A phenylalanine projecting from a helix marked the middle of the binding site on the target, a SpoIIAA-like protein from Bauldia. The binder was a 68-residue minibinder that met this site with a pair of helices. All structures and effects described here were computed, and none was confirmed by experiment.

Target sequence: MITEIRNLPGRVLGFSLEGTVAAEDYREVLIPTTEAALKEGHKLRLLIVAGPDFKGYAPGAMWDDTAFGFRHFFDFERVAFVCDNEAYTAAVRTVGLLMPAMVRVFAVKDTDEATAWLAE

Starting binder sequence: SPFWSPEERVRRRTLAVLRVSRVKMRQMLRDAKAAPASSARSRWEKRGRIAAIKWILYHAERYIEDLS

Predicted starting complex, target first:
Amino acid sequence: MITEIRNLPGRVLGFSLEGTVAAEDYREVLIPTTEAALKEGHKLRLLIVAGPDFKGYAPGAMWDDTAFGFRHFFDFERVAFVCDNEAYTAAVRTVGLLMPAMVRVFAVKDTDEATAWLAE
Amino acid sequence: SPFWSPEERVRRRTLAVLRVSRVKMRQMLRDAKAAPASSARSRWEKRGRIAAIKWILYHAERYIEDLS
């Protein structure tokens, strides 16, 4: 499940990953919300919180995640990934080397620091 | 291009990004495989990085096929 995080600063767009993330979470929540925000004509700052309840991706969801990332490759200037899982954080750090965006990983306890960094 | 629909412009840009990223990911994969790792933690981190690059490269190649 993906839910939008409300009451974030300015151009900060936030999502919480909870339980198993499925392909419909991308189509119904992540993509429409992101594309609506991009119509305002500026690059976005993205917060993704994968907290203790995050269990991983359903089959097929990784294709939608990959497609979203490459479709919007230049649409982000900062991306914060909040997660304690070392495998997912290693993957995000690795992907961050490809992107023009500044990509950072934060521990769940540092979620407020991640939000402050996106708001700078 | 003024001759392409907005969708066609996005498709062409996405393909261009994918093709450049594929070259970069192949190099990143070679570098990750060659990196030294002597501790149990560094070996685990190395395997995770290699798996992540392979996974993303696999999906990028399928996406290139779908858009081509």
């Amino acid at each position: 499940m993906i839910t939008e995080i409300r009451n974030l600063p300015g151009r900060v767009l936030g999502f919480s990953l909870e339980g198993t993330v499925a392909a419909e979470d991308y189509r119904e929540v992540l993509i429409p919300t992101t594309e609506a925000a991009l119509k305002e004509g500026h690059k976005l700052r993205l917060l993704i919180v994968a907290g203790p309840d995050f269990k991983g991706y359903a089959p097929g969801a990784m294709w939608d995640d990959t497609a979203f990332g490459f479709r919007h490759f230049f649409d982000f200037e900062r991306v914060a990934f909040v997660c304690d899982n070392e495998a997912y954080t290693a993957a995000v750090r690795t992907v961050g080397l490809l992107m023009p965006a500044m990509v950072r990983v934060f521990a769940v306890k540092d979620t407020d620091e991640a939000t402050a960094w996106l708001a700078e | 291009s003024p001759f392409w629909s907005p969708e066609e412009r996005v498709r062409r840009r996405t393909l261009a990004v994918l093709r450049v990223s594929r070259v970069k990911m192949r190099q990143m994969l070679r570098d990750a495989k060659a990196a030294p790792a002597s501790s149990a933690r560094s070996r685990w981190e190395k395997r995770g990085r290699i798996a992540a690059i392979k996974w993303i490269l696999y999906h990028a190649e399928r996406y290139i096929e779908d858009l081509s």

In the starting complex, binder T14, V17, L18, S21 and A60 surrounded that phenylalanine, target F70. The binder's first helix also reached target R71 and L98, while its second ran from target E86 to W63. Each candidate carried binder mutations made on the current lead, initially the starting design, and was compared with it.

## Candidate 1: L18M, R49Y and A52M

The first candidate combined L18M in the first helix with R49Y and A52M in the second. L18 had rested on target F70, R49 had grazed target T94, and A52 had sat against target A91. Predicted binding was far weaker, and the mutations were dropped. The binder could not be placed reliably. Methionine may have been too large for the space alanine occupied, but the mutations were not tested separately.

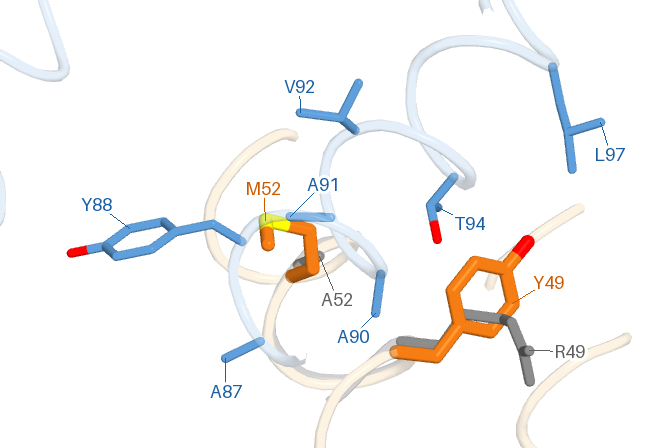
A52M and R49Y are overlaid on the earlier pose near target A90, A91 and T94, with old side chains gray, new ones orange and target residues blue. These views use one predicted model apiece and draw its polar contacts as dashes; the description keeps to bonds found in a majority of the models.

## Candidate 2: Y63H

Late in the second helix, Y63H put a smaller, more polar ring in place of a tyrosine that lay against target W63 and A67. The mutation was predicted to be harmful and was not kept. No dependable pose emerged; in this background, the interface may have needed the broader surface of tyrosine.

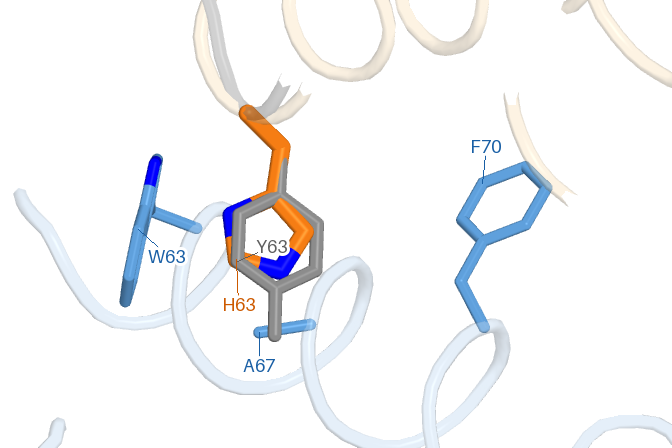
Y63H is superimposed on the earlier pose beside target W63, A67 and F70.

## Candidate 3: I53Y

Binder I53, in the second helix, touched target T94. Its mutation to tyrosine, I53Y, was predicted to diminish binding, so the starting design remained the current lead. The new contacts were too uncertain to read, although a long aromatic side chain may have fitted poorly where a compact, branched one had been.

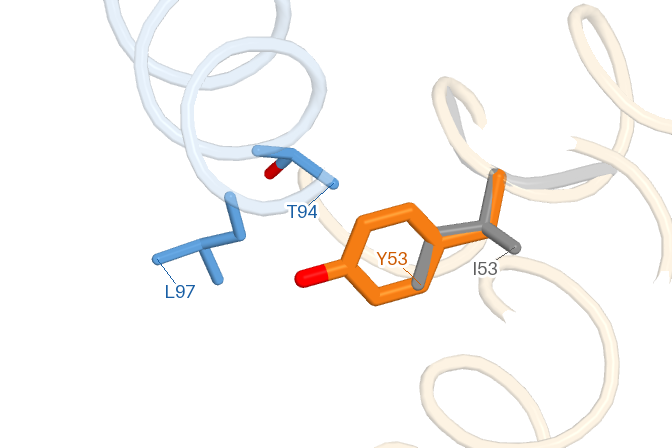
I53Y is laid onto the earlier pose near target T94 and L97.

## Candidate 4: M25L, W44R and W55F

M25L altered a first-helix contact with target L98, while W44R and W55F replaced second-helix tryptophans lying against target E86 and M62, respectively. Predicted binding was far stronger, and this candidate became the current lead.

R44 formed a salt bridge with target E86, and L25 and F55 kept their predecessors' partners. Binder A52 gained contact with target A90, while binder M28 lost target L98. A positive side chain plausibly suited the glutamate better than an indole had, but the gain could not be assigned to any single mutation.

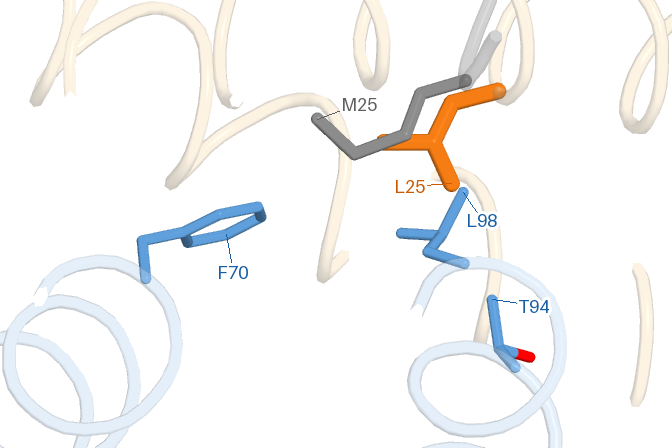
M25L is shown with target F70, T94 and L98.

## Candidate 5: Y63H

Y63H was next made in the new background, where the tyrosine touched target W63, A67 and F70. Here it was predicted to boost binding, and it was carried forward.

The histidine nestled against target W63, T66 and A67, forming hydrogen bonds to T66 and to the backbone of W63 and A67. Binder V17 lost contact with target F70. Hydrogen bonds demand precise geometry, so the preceding mutations may have seated the helix where histidine could make them. That would explain why the same mutation had been unfavorable in the starting design.

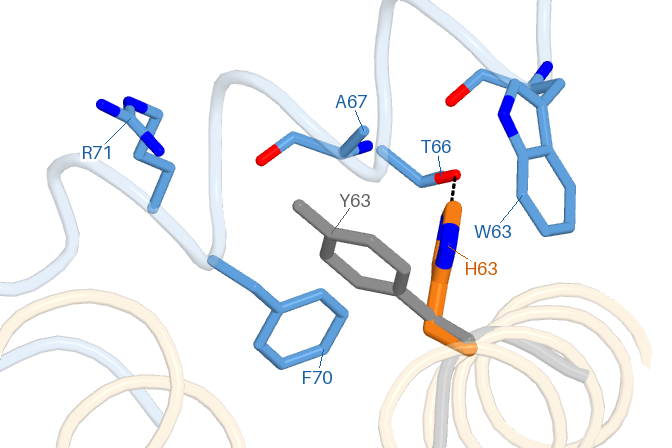
Y63H appears among target W63, T66, A67 and F70.

## Candidate 6: F55L, H59L and R62M

F55L, H59L and R62M all fell in the second helix. F55 had contacted target M62, H59 had met target M62 and T66, and R62 had brushed target W63. The set was predicted to be harmless but offered no advantage, and it was not adopted. L55 scarcely reached target M62, L59 preserved the histidine's contacts, and the new methionine settled on target W63. Small gains and losses may have cancelled.

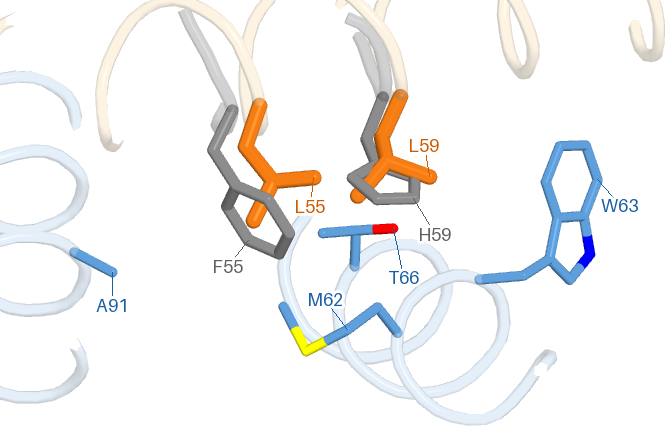
H59L and F55L are shown near target M62, W63 and T66.

## Candidate 7: A60V

A60V enlarged a second-helix alanine that faced target F70. Predicted binding was essentially unchanged, and the current lead stood. Valine maintained that contact, and binder V17 regained its own with target F70. The position apparently had room for a little more bulk without benefiting from it.

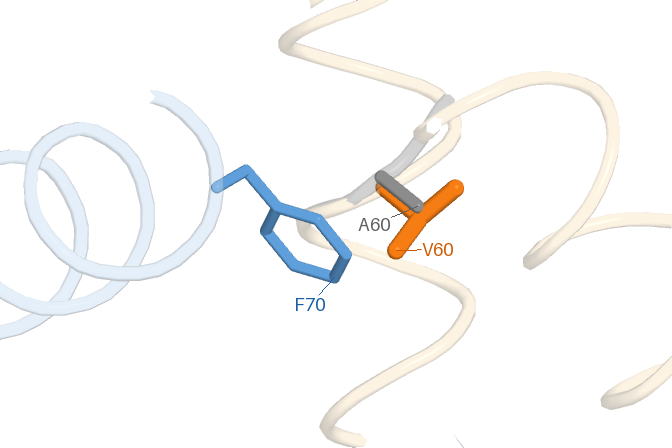
A60V is drawn beside target F70.

## Candidate 8: F55V

F55V exchanged the binder ring resting on target M62 for a short, branched side chain. It was predicted to be harmless, and the current lead kept phenylalanine. Valine made only glancing contact with the methionine, suggesting that close packing there was dispensable. The salt bridge from binder R44 to target E86, which came and went between models, reappeared.

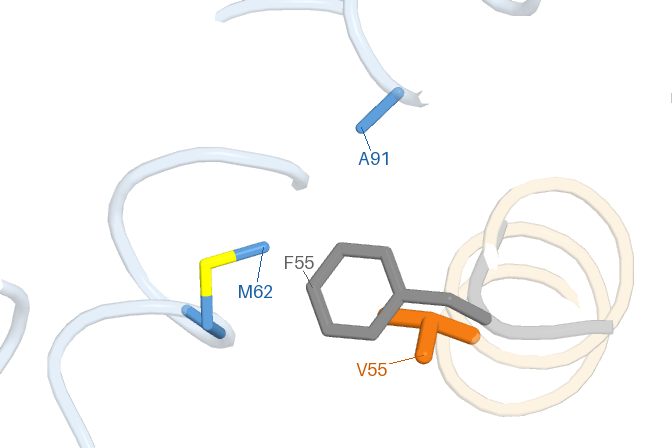
F55V is shown with target M62 and A91.

## Candidate 9: K24E, F55A and I56P

K24E reversed the charge of a first-helix residue lying on target L98. In the second helix, F55A removed the ring next to target M62, and I56P replaced an isoleucine bearing on target T94 and V95. Together they were predicted to be very harmful and were discarded. No reliable complex was obtained. Proline, which interrupts helical hydrogen bonding, was the likeliest cause, though the other mutations may have contributed.

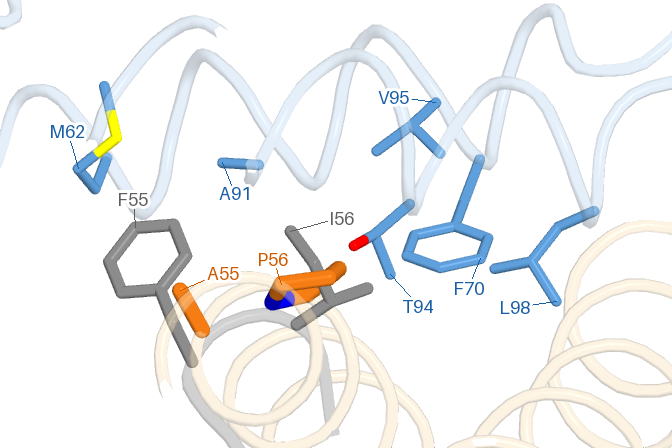
I56P and F55A are overlaid on the earlier pose near target M62, T94 and V95.

## Candidate 10: L25F, F55Y and R62K

This candidate carried L25F, F55Y and R62K, at positions that had touched target L98, M62 and, lightly, W63. Predicted binding was much weaker, leaving the current lead in place.

The binder adopted a different pose, with Y55 against target F73, F74, L98, M99 and P100, and neither F25 nor K62 in steady contact. The larger ring at binder position 25 may have crowded the original arrangement, but its effect was not isolated.

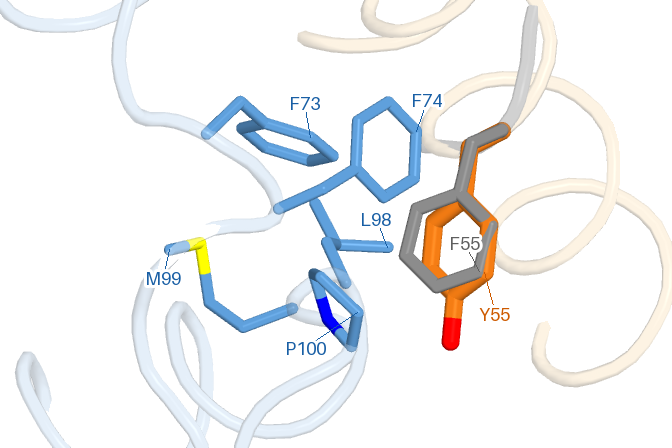
F55Y is shown near target F73, F74, L98, M99 and P100, with the old binder laid onto the new pose.

## Candidate 11: G48I

G48I added a side chain at a second-helix glycine that had only skimmed target A90. The mutation was predicted to be helpful and joined the current lead.

Isoleucine leaned on target E86, the salt bridge from binder R44 to that glutamate returned, and binder R62 closed onto target W63. The new side chain probably covered the nonpolar stem of the glutamate, and replacing a flexible glycine may also have steadied the helix.

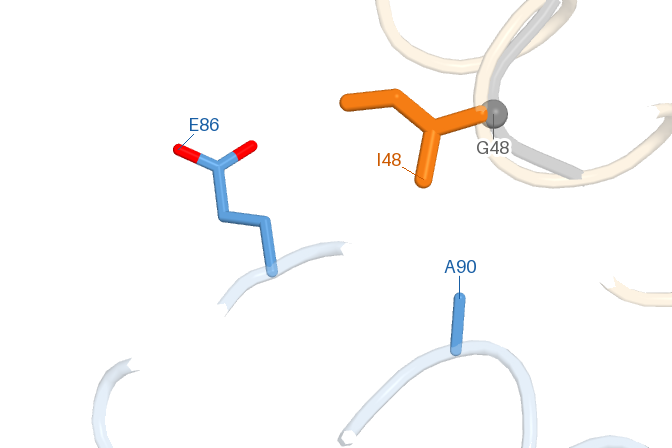
G48I appears next to target E86 and A90.

## Candidate 12: S21H, K54R and Y58F

S21H enlarged a first-helix serine adjoining target L98, while K54R and Y58F changed second-helix residues with no lasting target contact. The combination was predicted to diminish binding sharply and was set aside.

H21 touched target F73 and L98, binder H63 gained target F70, and R54 and F58 stayed clear of the interface. These contacts did not explain the loss. A larger polar group in a hydrophobic patch was one possible cause, untested on its own.

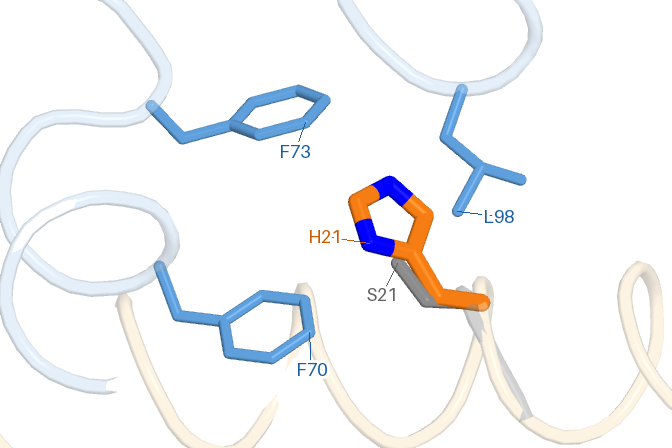
S21H is drawn with target F70, F73 and L98.

## Candidate 13: V10A

Early in the first helix, V10A shortened a valine that lay against target R71. Predicted binding hardly moved, and the mutation was not retained. Alanine came only just within reach of the arginine, implying that this peripheral contact contributed little.

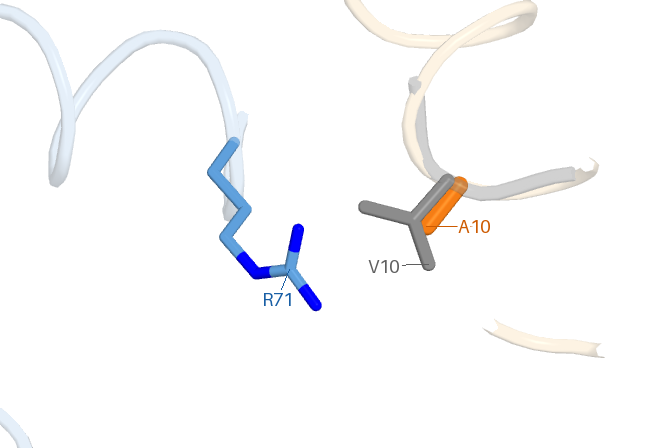
V10A is shown beside target R71.

## Candidate 14: H63M

H63M replaced the binder histidine that was hydrogen-bonded to target W63, T66 and A67. With methionine, predicted binding was weaker, so histidine stayed.

The new side chain touched the same residues and target F70, but made no hydrogen bonds. Binder H59 traded target M62 for W63, while binder A60 and D66 lost target F70 and W63, respectively. Nonpolar contact seemingly could not replace the histidine's polar anchoring in this background.

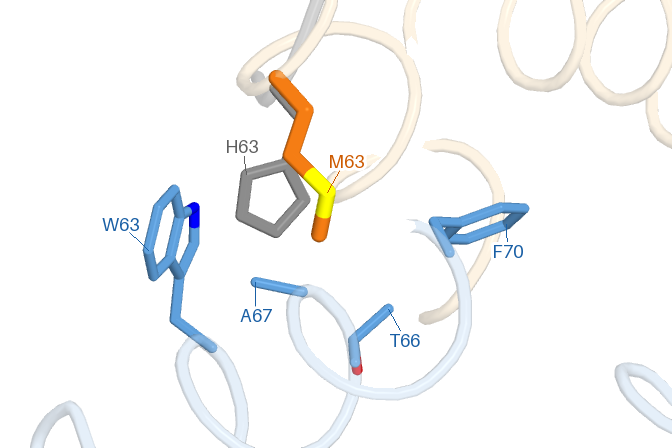
H63M appears among target W63, T66, A67 and F70.

## Candidate 15: S68A

S68A changed the binder's C-terminal residue, which lay in a loop without stable target contact. It was predicted to be harmless, and the current lead was unchanged. Alanine likewise stayed off the target, which probably accounted for the lack of effect.

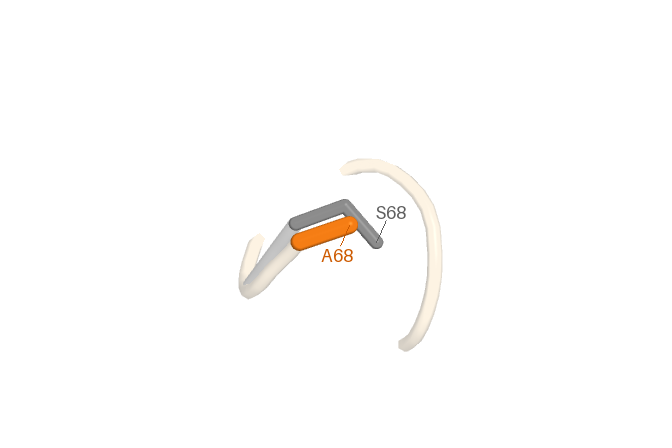
S68A is shown with no target residue near enough to draw.

## Candidate 16: L25P

L25P placed proline within the first helix, where leucine had contacted target L98. It was predicted to be severely harmful and was rejected.

Proline still touched that leucine, but binder R13 and T14 lost target F74 and F70, respectively. Binder I48 moved from target E86 to A87 and A90, and binder K24 gained a hydrogen bond to the backbone of target L97. Such scattered changes suggested that proline had distorted the helix and shifted the wider interface.

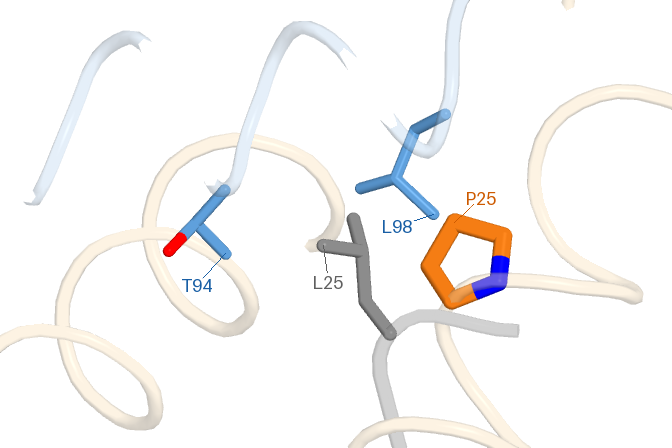
L25P is drawn near target T94 and L98.

## The resulting design

The best design overall was candidate 11, which carried M25L, W44R, G48I, W55F and Y63H. Its interface was modelled with confidence, and its predicted binding was far stronger than that of the start.

Final binder sequence: SPFWSPEERVRRRTLAVLRVSRVKLRQMLRDAKAAPASSARSRREKRIRIAAIKFILYHAERHIEDLS

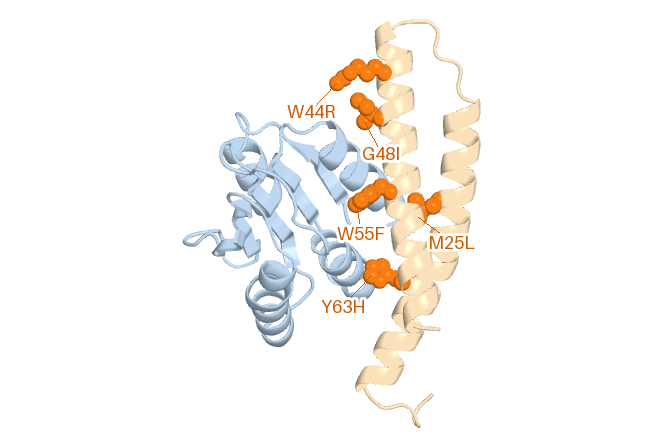
The whole final complex is shown with the target pale blue, the binder pale orange and side chains that differ from the start as orange spheres.

The predictions favored intact helices covering the target's hydrophobic surface, with polar interactions at either end. Binder T14, L18 and A60 enclosed target F70, binder V17 met target F73 and F74, and binder S21, K24 and L25 gathered around target L98. In the second helix, a small A52 and an aliphatic I56 covered target A90, A91, T94 and V95. At one end, the preferred design met target E86 with arginine at binder position 44 and isoleucine at 48. At the other, it used a hydrogen-bonding histidine at 63, which was favored only once M25L, W44R and W55F were present.

Binder positions 10, 55, 60 and 68 tolerated small nonpolar replacements. The predictions disfavored proline within the helices, tyrosine at 53, and methionine in place of histidine at 63. Less certainly, since those mutations came in groups, they also argued against added bulk at binder positions 21, 25 and 52.